# Mutating a minibinder against the ribosomal maturation protein DarP

The target is the dual-action ribosomal maturation protein DarP from Neisseriaceae; the sequence used may be one domain of it.

Target sequence: MENQHEEEWVSKTQMKKQMDALQDLGMELTELSSETIKKLALPEDLLDAIREYKKITSNSALKRQRQYIGRLMRDIDPAPIRDFLAKLKGDNQAHNAFLQRVEQARTRLLASDDALTAFVSDFPHADVGTLRTLIRNARKEAELNKPPKAFRALYQELKVVMEGHEAE

Starting binder, a 71-residue minibinder: RRMTLEELYEYQSKSNVYRGSYQALKTLGYSEASIEAFKSEAKKELLEYVDSLRSKGVEVDFEELERFVFS

The two are predicted to dock like this:
Amino acid sequence: MENQHEEEWVSKTQMKKQMDALQDLGMELTELSSETIKKLALPEDLLDAIREYKKITSNSALKRQRQYIGRLMRDIDPAPIRDFLAKLKGDNQAHNAFLQRVEQARTRLLASDDALTAFVSDFPHADVGTLRTLIRNARKEAELNKPPKAFRALYQELKVVMEGHEAE
Amino acid sequence: RRMTLEELYEYQSKSNVYRGSYQALKTLGYSEASIEAFKSEAKKELLEYVDSLRSKGVEVDFEELERFVFS
């Protein structure tokens, strides 16, 4: 009797966790743009429920719609949705890491005269003349305590270079 | 609705102007006062972008974005 109660309680707890996870997954779908959500080929009733959720402003109506979406999520295979969202999150992390590499490249170029030669070796398609001018102007802006226009432009140029063809 | 990937990338780009420049600007020799002024201007540009997203119906939690982007 105690074992049956404990197993029943654990089973109810596990079921609640699974249902909460499906509701949370459904809420993640409401966060996607219309263009993005089209890629998932969702059932029409779920798409309609998501579109309606985006229009609701009342807290009590939002709660009811969240519960309804959660119920609809129980009728679909969540794996493709989880895979799609994981890819979106991984793309964002990779993009953030890329932007940090651009920042680091700018810092190295401004700190060392030899860094430009190393950078062009890694990115031979880079416009060396433009980079050299931007580096010189960023240093001059700092000497004159001017707004860092060339400093910011250097970041944008490096971003374009590093997003283009990779080092050959 | 939430931010698209493209909107998130634009937020990250503007946030990098605001947050990622301090040590490089110090190395170039800018004063602390000048750095703070430049950061204040960059923060204003970032917040204006966030406001523009909110006017389009985008749900933006600034503190959550800062944790997600720069964690």

Both the structures and the binding outcomes described here were computed, the outcomes from predicted interface scores, and none of them has been measured.

## 1. Y9F

The first mutant changed one residue of the starting design, which was the current lead. Y9 sits in the binder's first helix, where its side chain hydrogen-bonded to the backbone of target D91 and its ring rested against target H95. The mutation removes only the hydroxyl.

Y9F was predicted to be helpful, and it became the current lead. The binder shifted in its modelled pose, and F9 now lay against target K89 and N92. Nearby, T4 reached target L32, L5 formed a backbone-to-backbone hydrogen bond with E31, and E6 hydrogen-bonded to the backbone of S33. In exchange, Y30 lost its contact with P148 and E45 its salt bridge with R152. Probably the plain ring suits this spot because it has no hydroxyl to satisfy.

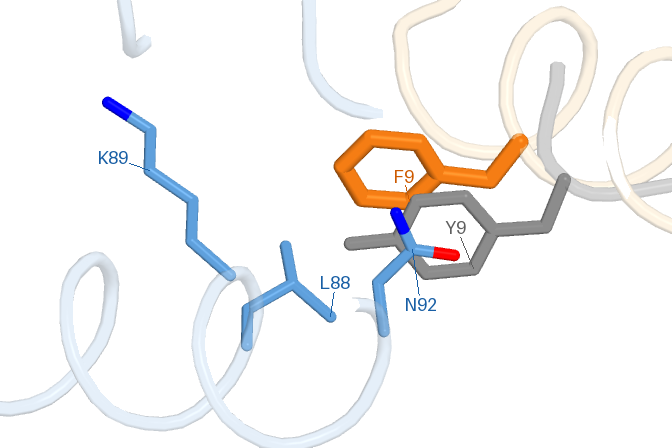
Close-up of Y9F, with the old binder laid onto the new pose: the old side chain is gray, the new one orange, and target residues L88, K89 and N92 are blue. These views use one predicted model apiece and draw its polar contacts as dashes; only those that persist from model to model count as bonds in the text.

## 2. F9Q

The next mutant returned to the same position, replacing the new phenylalanine with glutamine. In the current lead, F9 lay against K89 and N92 of the target.

Predicted binding was reduced, so F9 stayed. The model did not settle on a reliable pose for Q9, which leaves no new contacts to describe. A likely reason is that glutamine is polar and flexible, and cannot replace the flat, greasy surface of an aromatic ring.

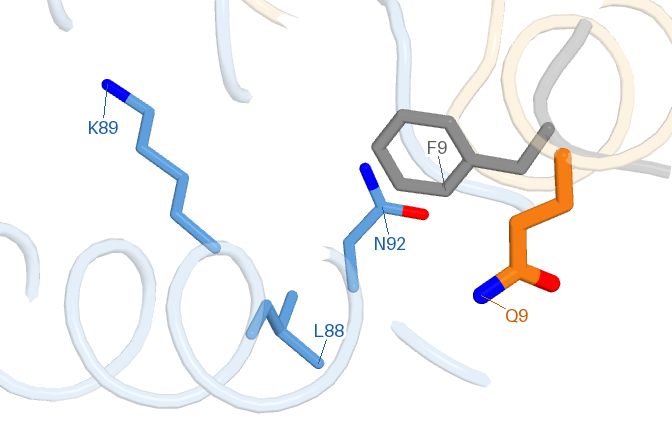
Close-up of F9Q, with target residues L88, K89 and N92.

## 3. F9N + F38R

This mutant changed two phenylalanines at once. F9 contacted target K89 and N92 from the first helix; F38, in the second helix, sat against target P147 and P148.

The pair was predicted to diminish binding severely, and the current lead was kept. Neither new side chain could be placed with confidence. Both mutations trade an aromatic ring for a polar or charged group, which probably costs nonpolar contact, but the mutant cannot show how the damage divides between them.

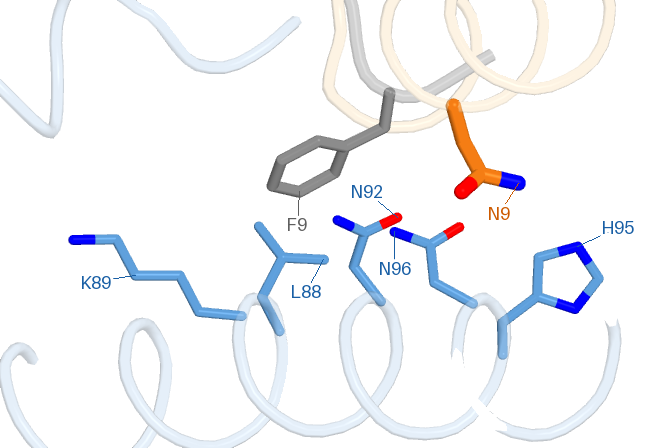
Close-up of F9N, with the variant laid onto the earlier design's pose and target residues L88, K89, N92, H95 and N96 drawn.

## 4. G20Y

G20 lies in the first helix and has no side chain; it made only marginal contact with target E103. The mutation puts a large aromatic residue there.

G20Y was a poorer predicted binder than the current lead, which therefore stayed as it was. The position of Y20 was too uncertain to interpret. The simplest inference is one of size: a bulky ring was added where the binder had presented almost nothing, and there may be no room for it.

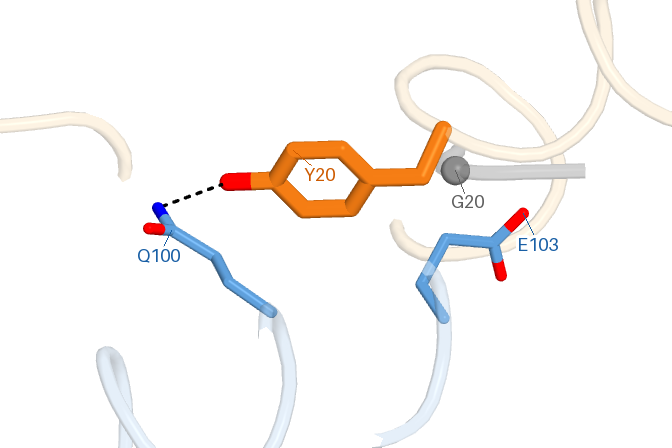
Close-up of G20Y, with target residues Q100 and E103.

## 5. E6V + L25F

Both residues are in the first helix. E6 was well connected: its side chain hydrogen-bonded to the backbone of target S33 and to T36, and it also lay against L32 and T36. L25 filled a nonpolar patch formed by target P148 and F151.

The predicted effect was strongly negative, and neither mutation was carried forward. No trustworthy contacts emerged for V6 or F25. Valine cannot form the hydrogen bonds that glutamate made, which may explain part of the loss; whether the larger ring at position 25 also did harm cannot be separated here.

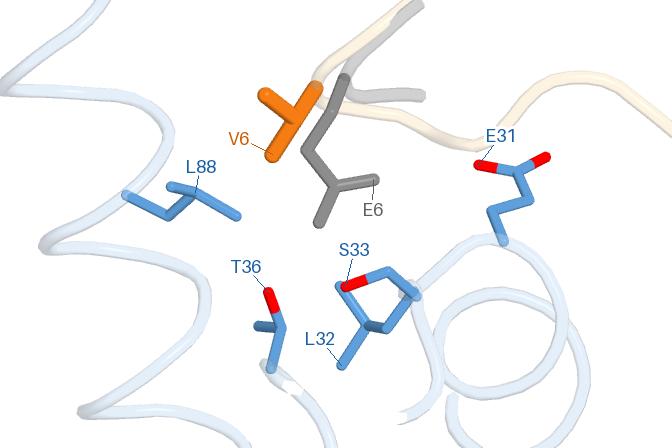
Close-up of E6V, with target residues E31, L32, S33, T36 and L88.

## 6. Y18K + S21D

Y18 and S21 are also first-helix residues. Y18 had no lasting contact with the target, whereas S21 rested against target F151.

Predicted binding was essentially unchanged, so the current lead was retained. K18 still had no steady partner. D21, however, formed salt bridges with target R106 and R152 while keeping its contact with F151. Y30 gained contacts with K146 and P148, and the backbone of S31 hydrogen-bonded to N145; Q12 lost its hydrogen bond to N96, and Y30 lost the one to the backbone of A142. Two new salt bridges might have been expected to help, and the contacts do not explain why the pair gained nothing overall.

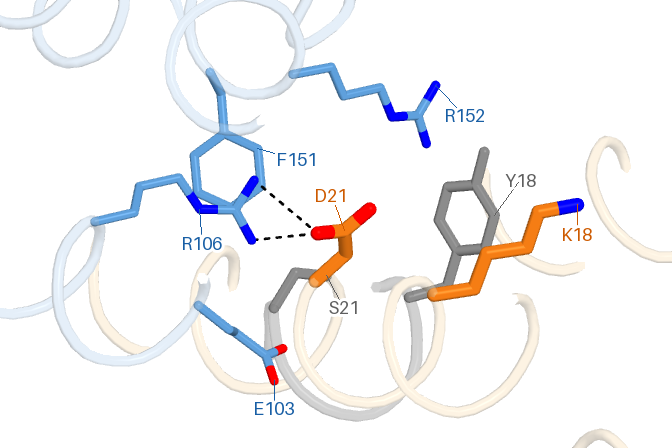
Close-up of S21D and Y18K, with target residues E103, R106, F151 and R152.

## 7. N16S + L28Y

N16 hydrogen-bonded to target N96. L28, further along the same helix, was surrounded by target L110, R139, A142 and F151.

This mutant was a far poorer predicted binder, and both original residues stayed. The model gave no dependable placement for S16 or Y28. Tyrosine is bulkier than leucine and brings a polar hydroxyl into a largely nonpolar setting, a plausible source of trouble, though the shorter serine at position 16 may have contributed too.

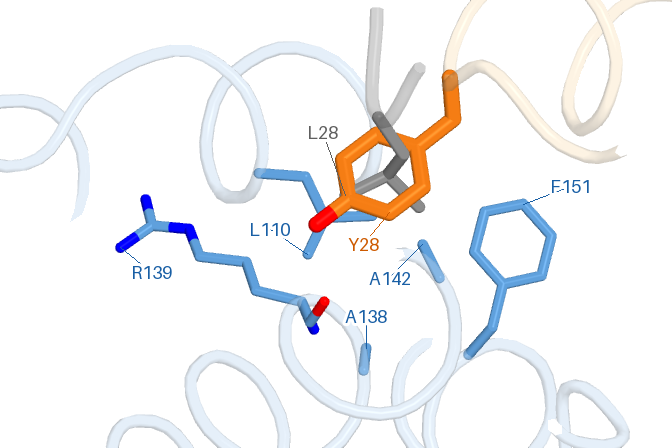
Close-up of L28Y, with target residues L110, A138, R139, A142 and F151.

## 8. Y30R

Y30 is in the loop between the first two helices. Its side chain hydrogen-bonded to the backbone of target E141, A142 and K146, and its ring lay against A142 and N145.

The mutation was predicted to be harmless but no better, so Y30 remained. R30 kept the contact with A142 and the hydrogen bond to the backbone of K146. The pose moved: F9 reached H95, S13 hydrogen-bonded to K159 and N16 to Y155, while the contacts of T4, L5 and E6 with L32, E31 and S33 disappeared. Arginine is long and polar enough to preserve some of tyrosine's role, and the gains and losses elsewhere may roughly cancel.

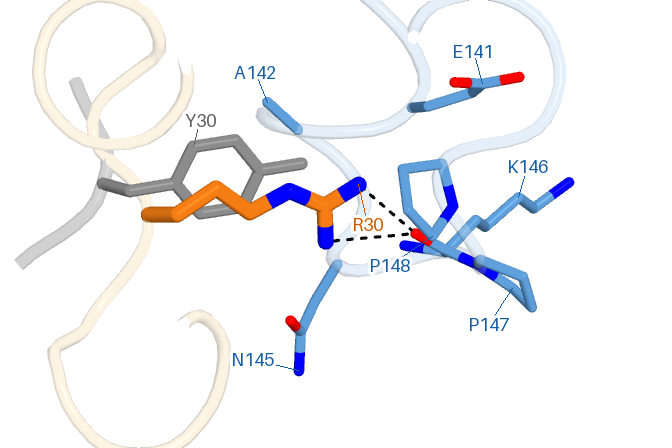
Close-up of Y30R, with target residues E141, A142, N145, K146, P147 and P148.

## 9. F9S + A24V

F9 again contacted target K89 and N92. A24, on the same helix, is a small residue resting against target F151.

Binding was predicted to fall sharply, and the current lead did not change. Neither S9 nor V24 had a pose worth interpreting. Serine is small and polar, so losing the ring at position 9 is a reasonable suspect, but the extra bulk of V24 was not tested separately.

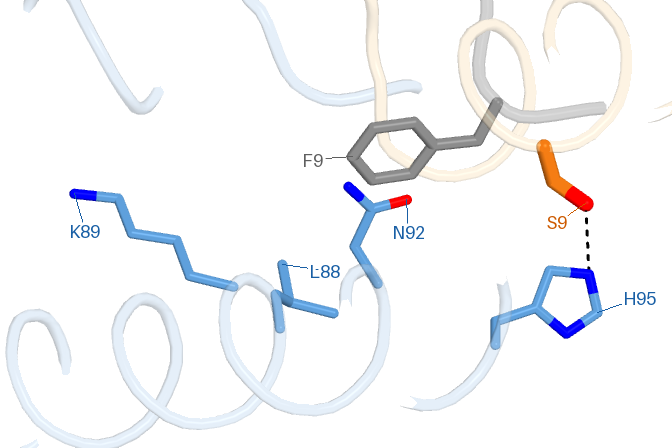
Close-up of F9S, with target residues L88, K89, N92 and H95.

## 10. S21D

Here the aspartate from the earlier pair was tried alone, with Y18 left in place. S21 had been touching only target F151.

S21D was predicted to boost binding by a large margin, and it was carried forward as part of the new current lead. D21 bridged to both R106 and R152 and stayed against F151. S31 gained hydrogen bonds to N145 through both its backbone and its side chain, and Y30 touched E141. Lost were Q12's hydrogen bond to N96, Y30's to the backbone of A142, and F38's contact with P147. A negative charge facing two arginines is the likely reason. Since the same mutation gave no gain alongside Y18K, the lysine appears to have cancelled the benefit, for reasons the contacts do not reveal.

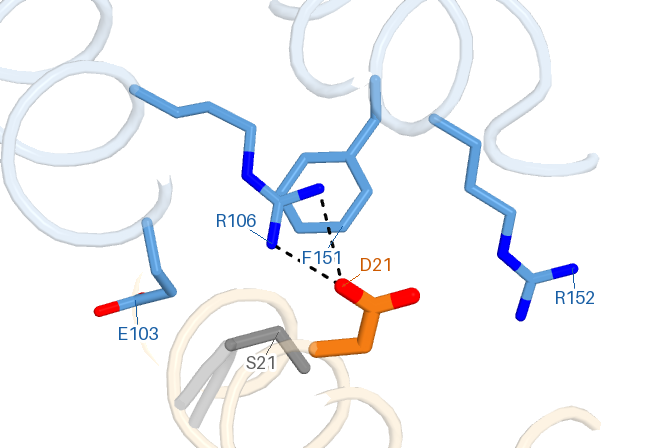
Close-up of S21D, with target residues E103, R106, F151 and R152.

## 11. F38Y

F38, in the second helix, lay against target P148. The mutation adds a hydroxyl to its ring.

F38Y was predicted to be harmful, and F38 was kept. Y38 still touched P148 and also reached R152. Q12 gained hydrogen bonds to N92 and N96, and S13 gained one to N96, yet D21 lost its salt bridge with R152. The loss of that charge pairing may have outweighed the added contacts.

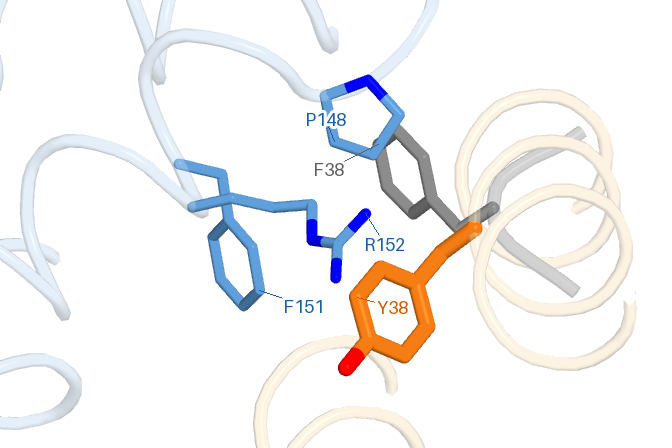
Close-up of F38Y, with the old binder laid onto the new pose and target residues P148, F151 and R152 drawn.

## 12. A24S

A24 returned alone, this time exchanged for serine. The alanine rested against target F151.

The predicted effect was close to nil, and the current lead kept its alanine. S24 remained against F151, and no other contact changed. The two side chains are similar in size, which probably explains why the swap mattered so little.

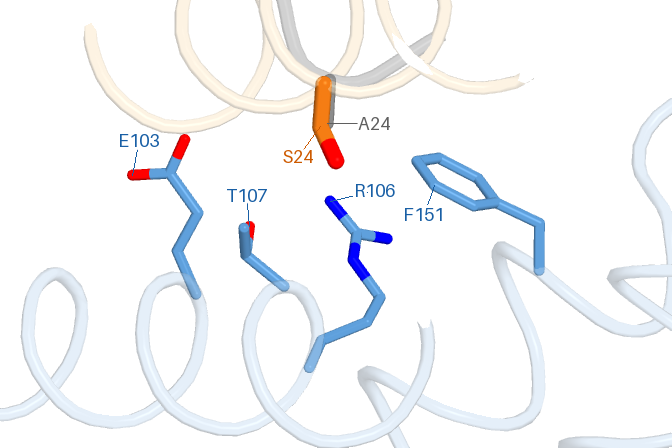
Close-up of A24S, with target residues E103, R106, T107 and F151.

## 13. Y30W + A33E

Y30 contacted target E141, A142 and N145 and hydrogen-bonded to the backbone of K146. A33, near the start of the second helix, had no steady contact.

The pair was a better predicted binder, and both mutations were carried forward. W30 lay across A138, E141, A142, P148 and F151, though without tyrosine's hydrogen bond; E33 only grazed N145. V17 now met Y155, and S34's side chain hydrogen-bonded to the backbone of N145 and K146 instead of the side chain of N145. L28 lost F151, and S31's backbone lost N145. Tryptophan's larger aromatic surface may account for the gain, but A33E was never tested apart from it.

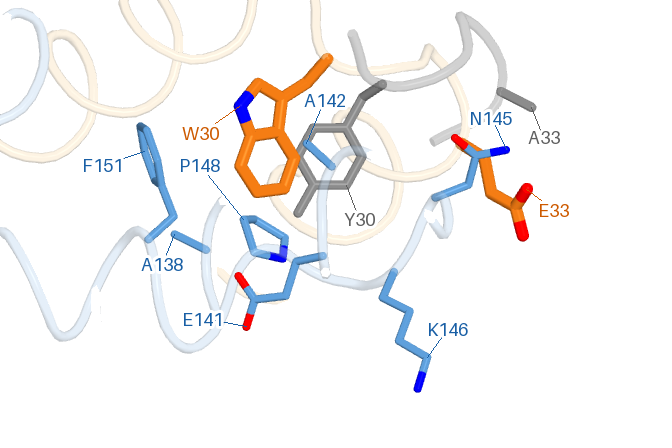
Close-up of Y30W and A33E, with target residues A138, E141, A142, N145, K146, P148 and F151.

## 14. F9S + L25R

F9 now touched target L88 as well as K89 and N92, and L25 sat against P148 and F151. This mutant replaced both nonpolar residues with polar ones.

The predicted effect was strongly negative, and the current lead stood. Neither replacement could be placed reliably. Loss of nonpolar surface at both sites is the likely cause, with the shares unknown.

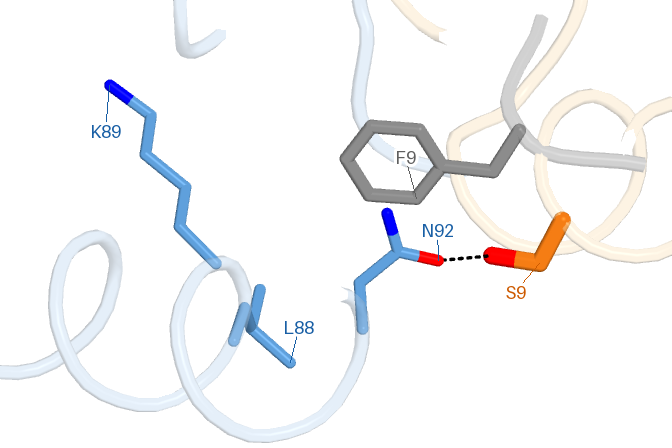
Close-up of F9S, with target residues L88, K89 and N92.

## 15. V17F

V17, in the first helix, rested against target Y155. The mutation enlarges it to an aromatic ring.

Predicted binding was reduced, so valine stayed. F17 still met Y155 and gained no new partner, while S34 lost its hydrogen bond to the backbone of N145. The larger ring may simply fit less well here.

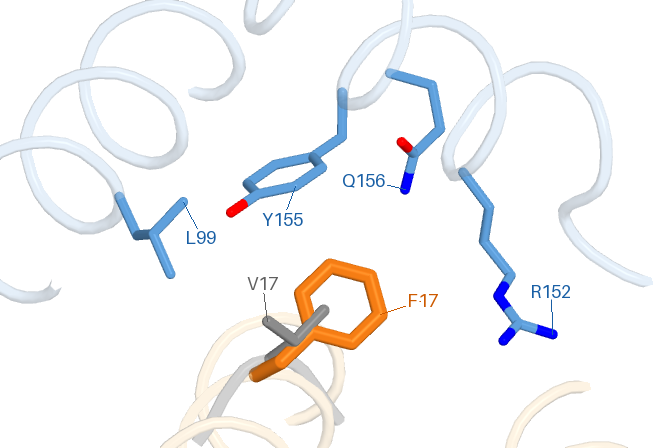
Close-up of V17F, with target residues L99, R152, Y155 and Q156.

## 16. E45M

E45, in the second helix, formed a salt bridge with target R152. Methionine is of similar length but carries no charge.

E45M was a poorer predicted binder, and the glutamate was retained. M45 had no steady contact with the target, and S34 again lost its hydrogen bond to the backbone of N145. Losing a negative charge opposite an arginine is the most direct explanation.

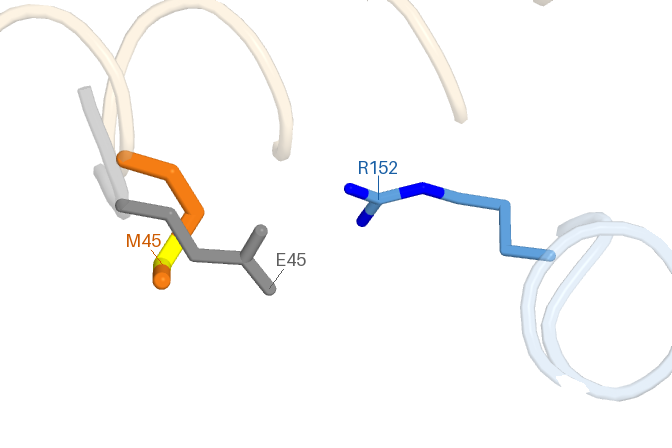
Close-up of E45M, with target residue R152.

## The best design

The overall best was the lead from Y30W + A33E. It carries Y9F, S21D, Y30W and A33E, and is predicted to be a far better binder than the starting design.

Final binder: RRMTLEELFEYQSKSNVYRGDYQALKTLGWSEESIEAFKSEAKKELLEYVDSLRSKGVEVDFEELERFVFS

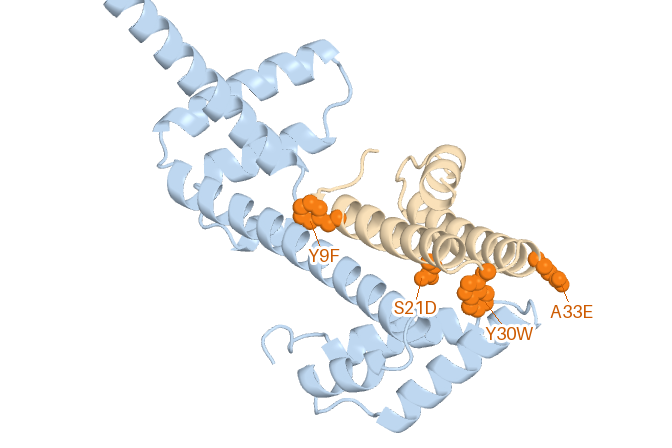
The whole final complex, with the target in pale blue, the binder in pale orange, and the side chains that differ from the start as orange spheres.

## What this target wants from a binder

The predictions favor negative charge facing the target's arginines. Aspartate at position 21, opposite R106 and R152, gave the largest gain, and glutamate at 45, also opposite R152, was worth keeping. Y18 is best left alone when D21 is present, since lysine there coincided with the loss of D21's benefit.

Position 9 favors phenylalanine, against L88, K89 and N92. Tyrosine was weaker and glutamine was worse than phenylalanine; asparagine and serine appeared only in pairs that did badly. Position 38 also favors phenylalanine, beside P148, over tyrosine.

Leucines at 25 and 28 supply nonpolar contact near P148, F151 and L110. Their replacements all failed in pairs, so the case for them is suggestive. The same doubt applies to E6, whose hydrogen bonds to S33 and T36 look valuable.

In the loop, position 30 accepted arginine about as well as tyrosine in an earlier lead, while tryptophan came with a gain shared with A33E.

Size needs care along the first helix. The predictions favor glycine at 20 and valine at 17 over large aromatics, and a small residue at 24, where alanine and serine were equivalent. Above all, they advise against giving up nonpolar contacts or arginine-facing charges without a replacement.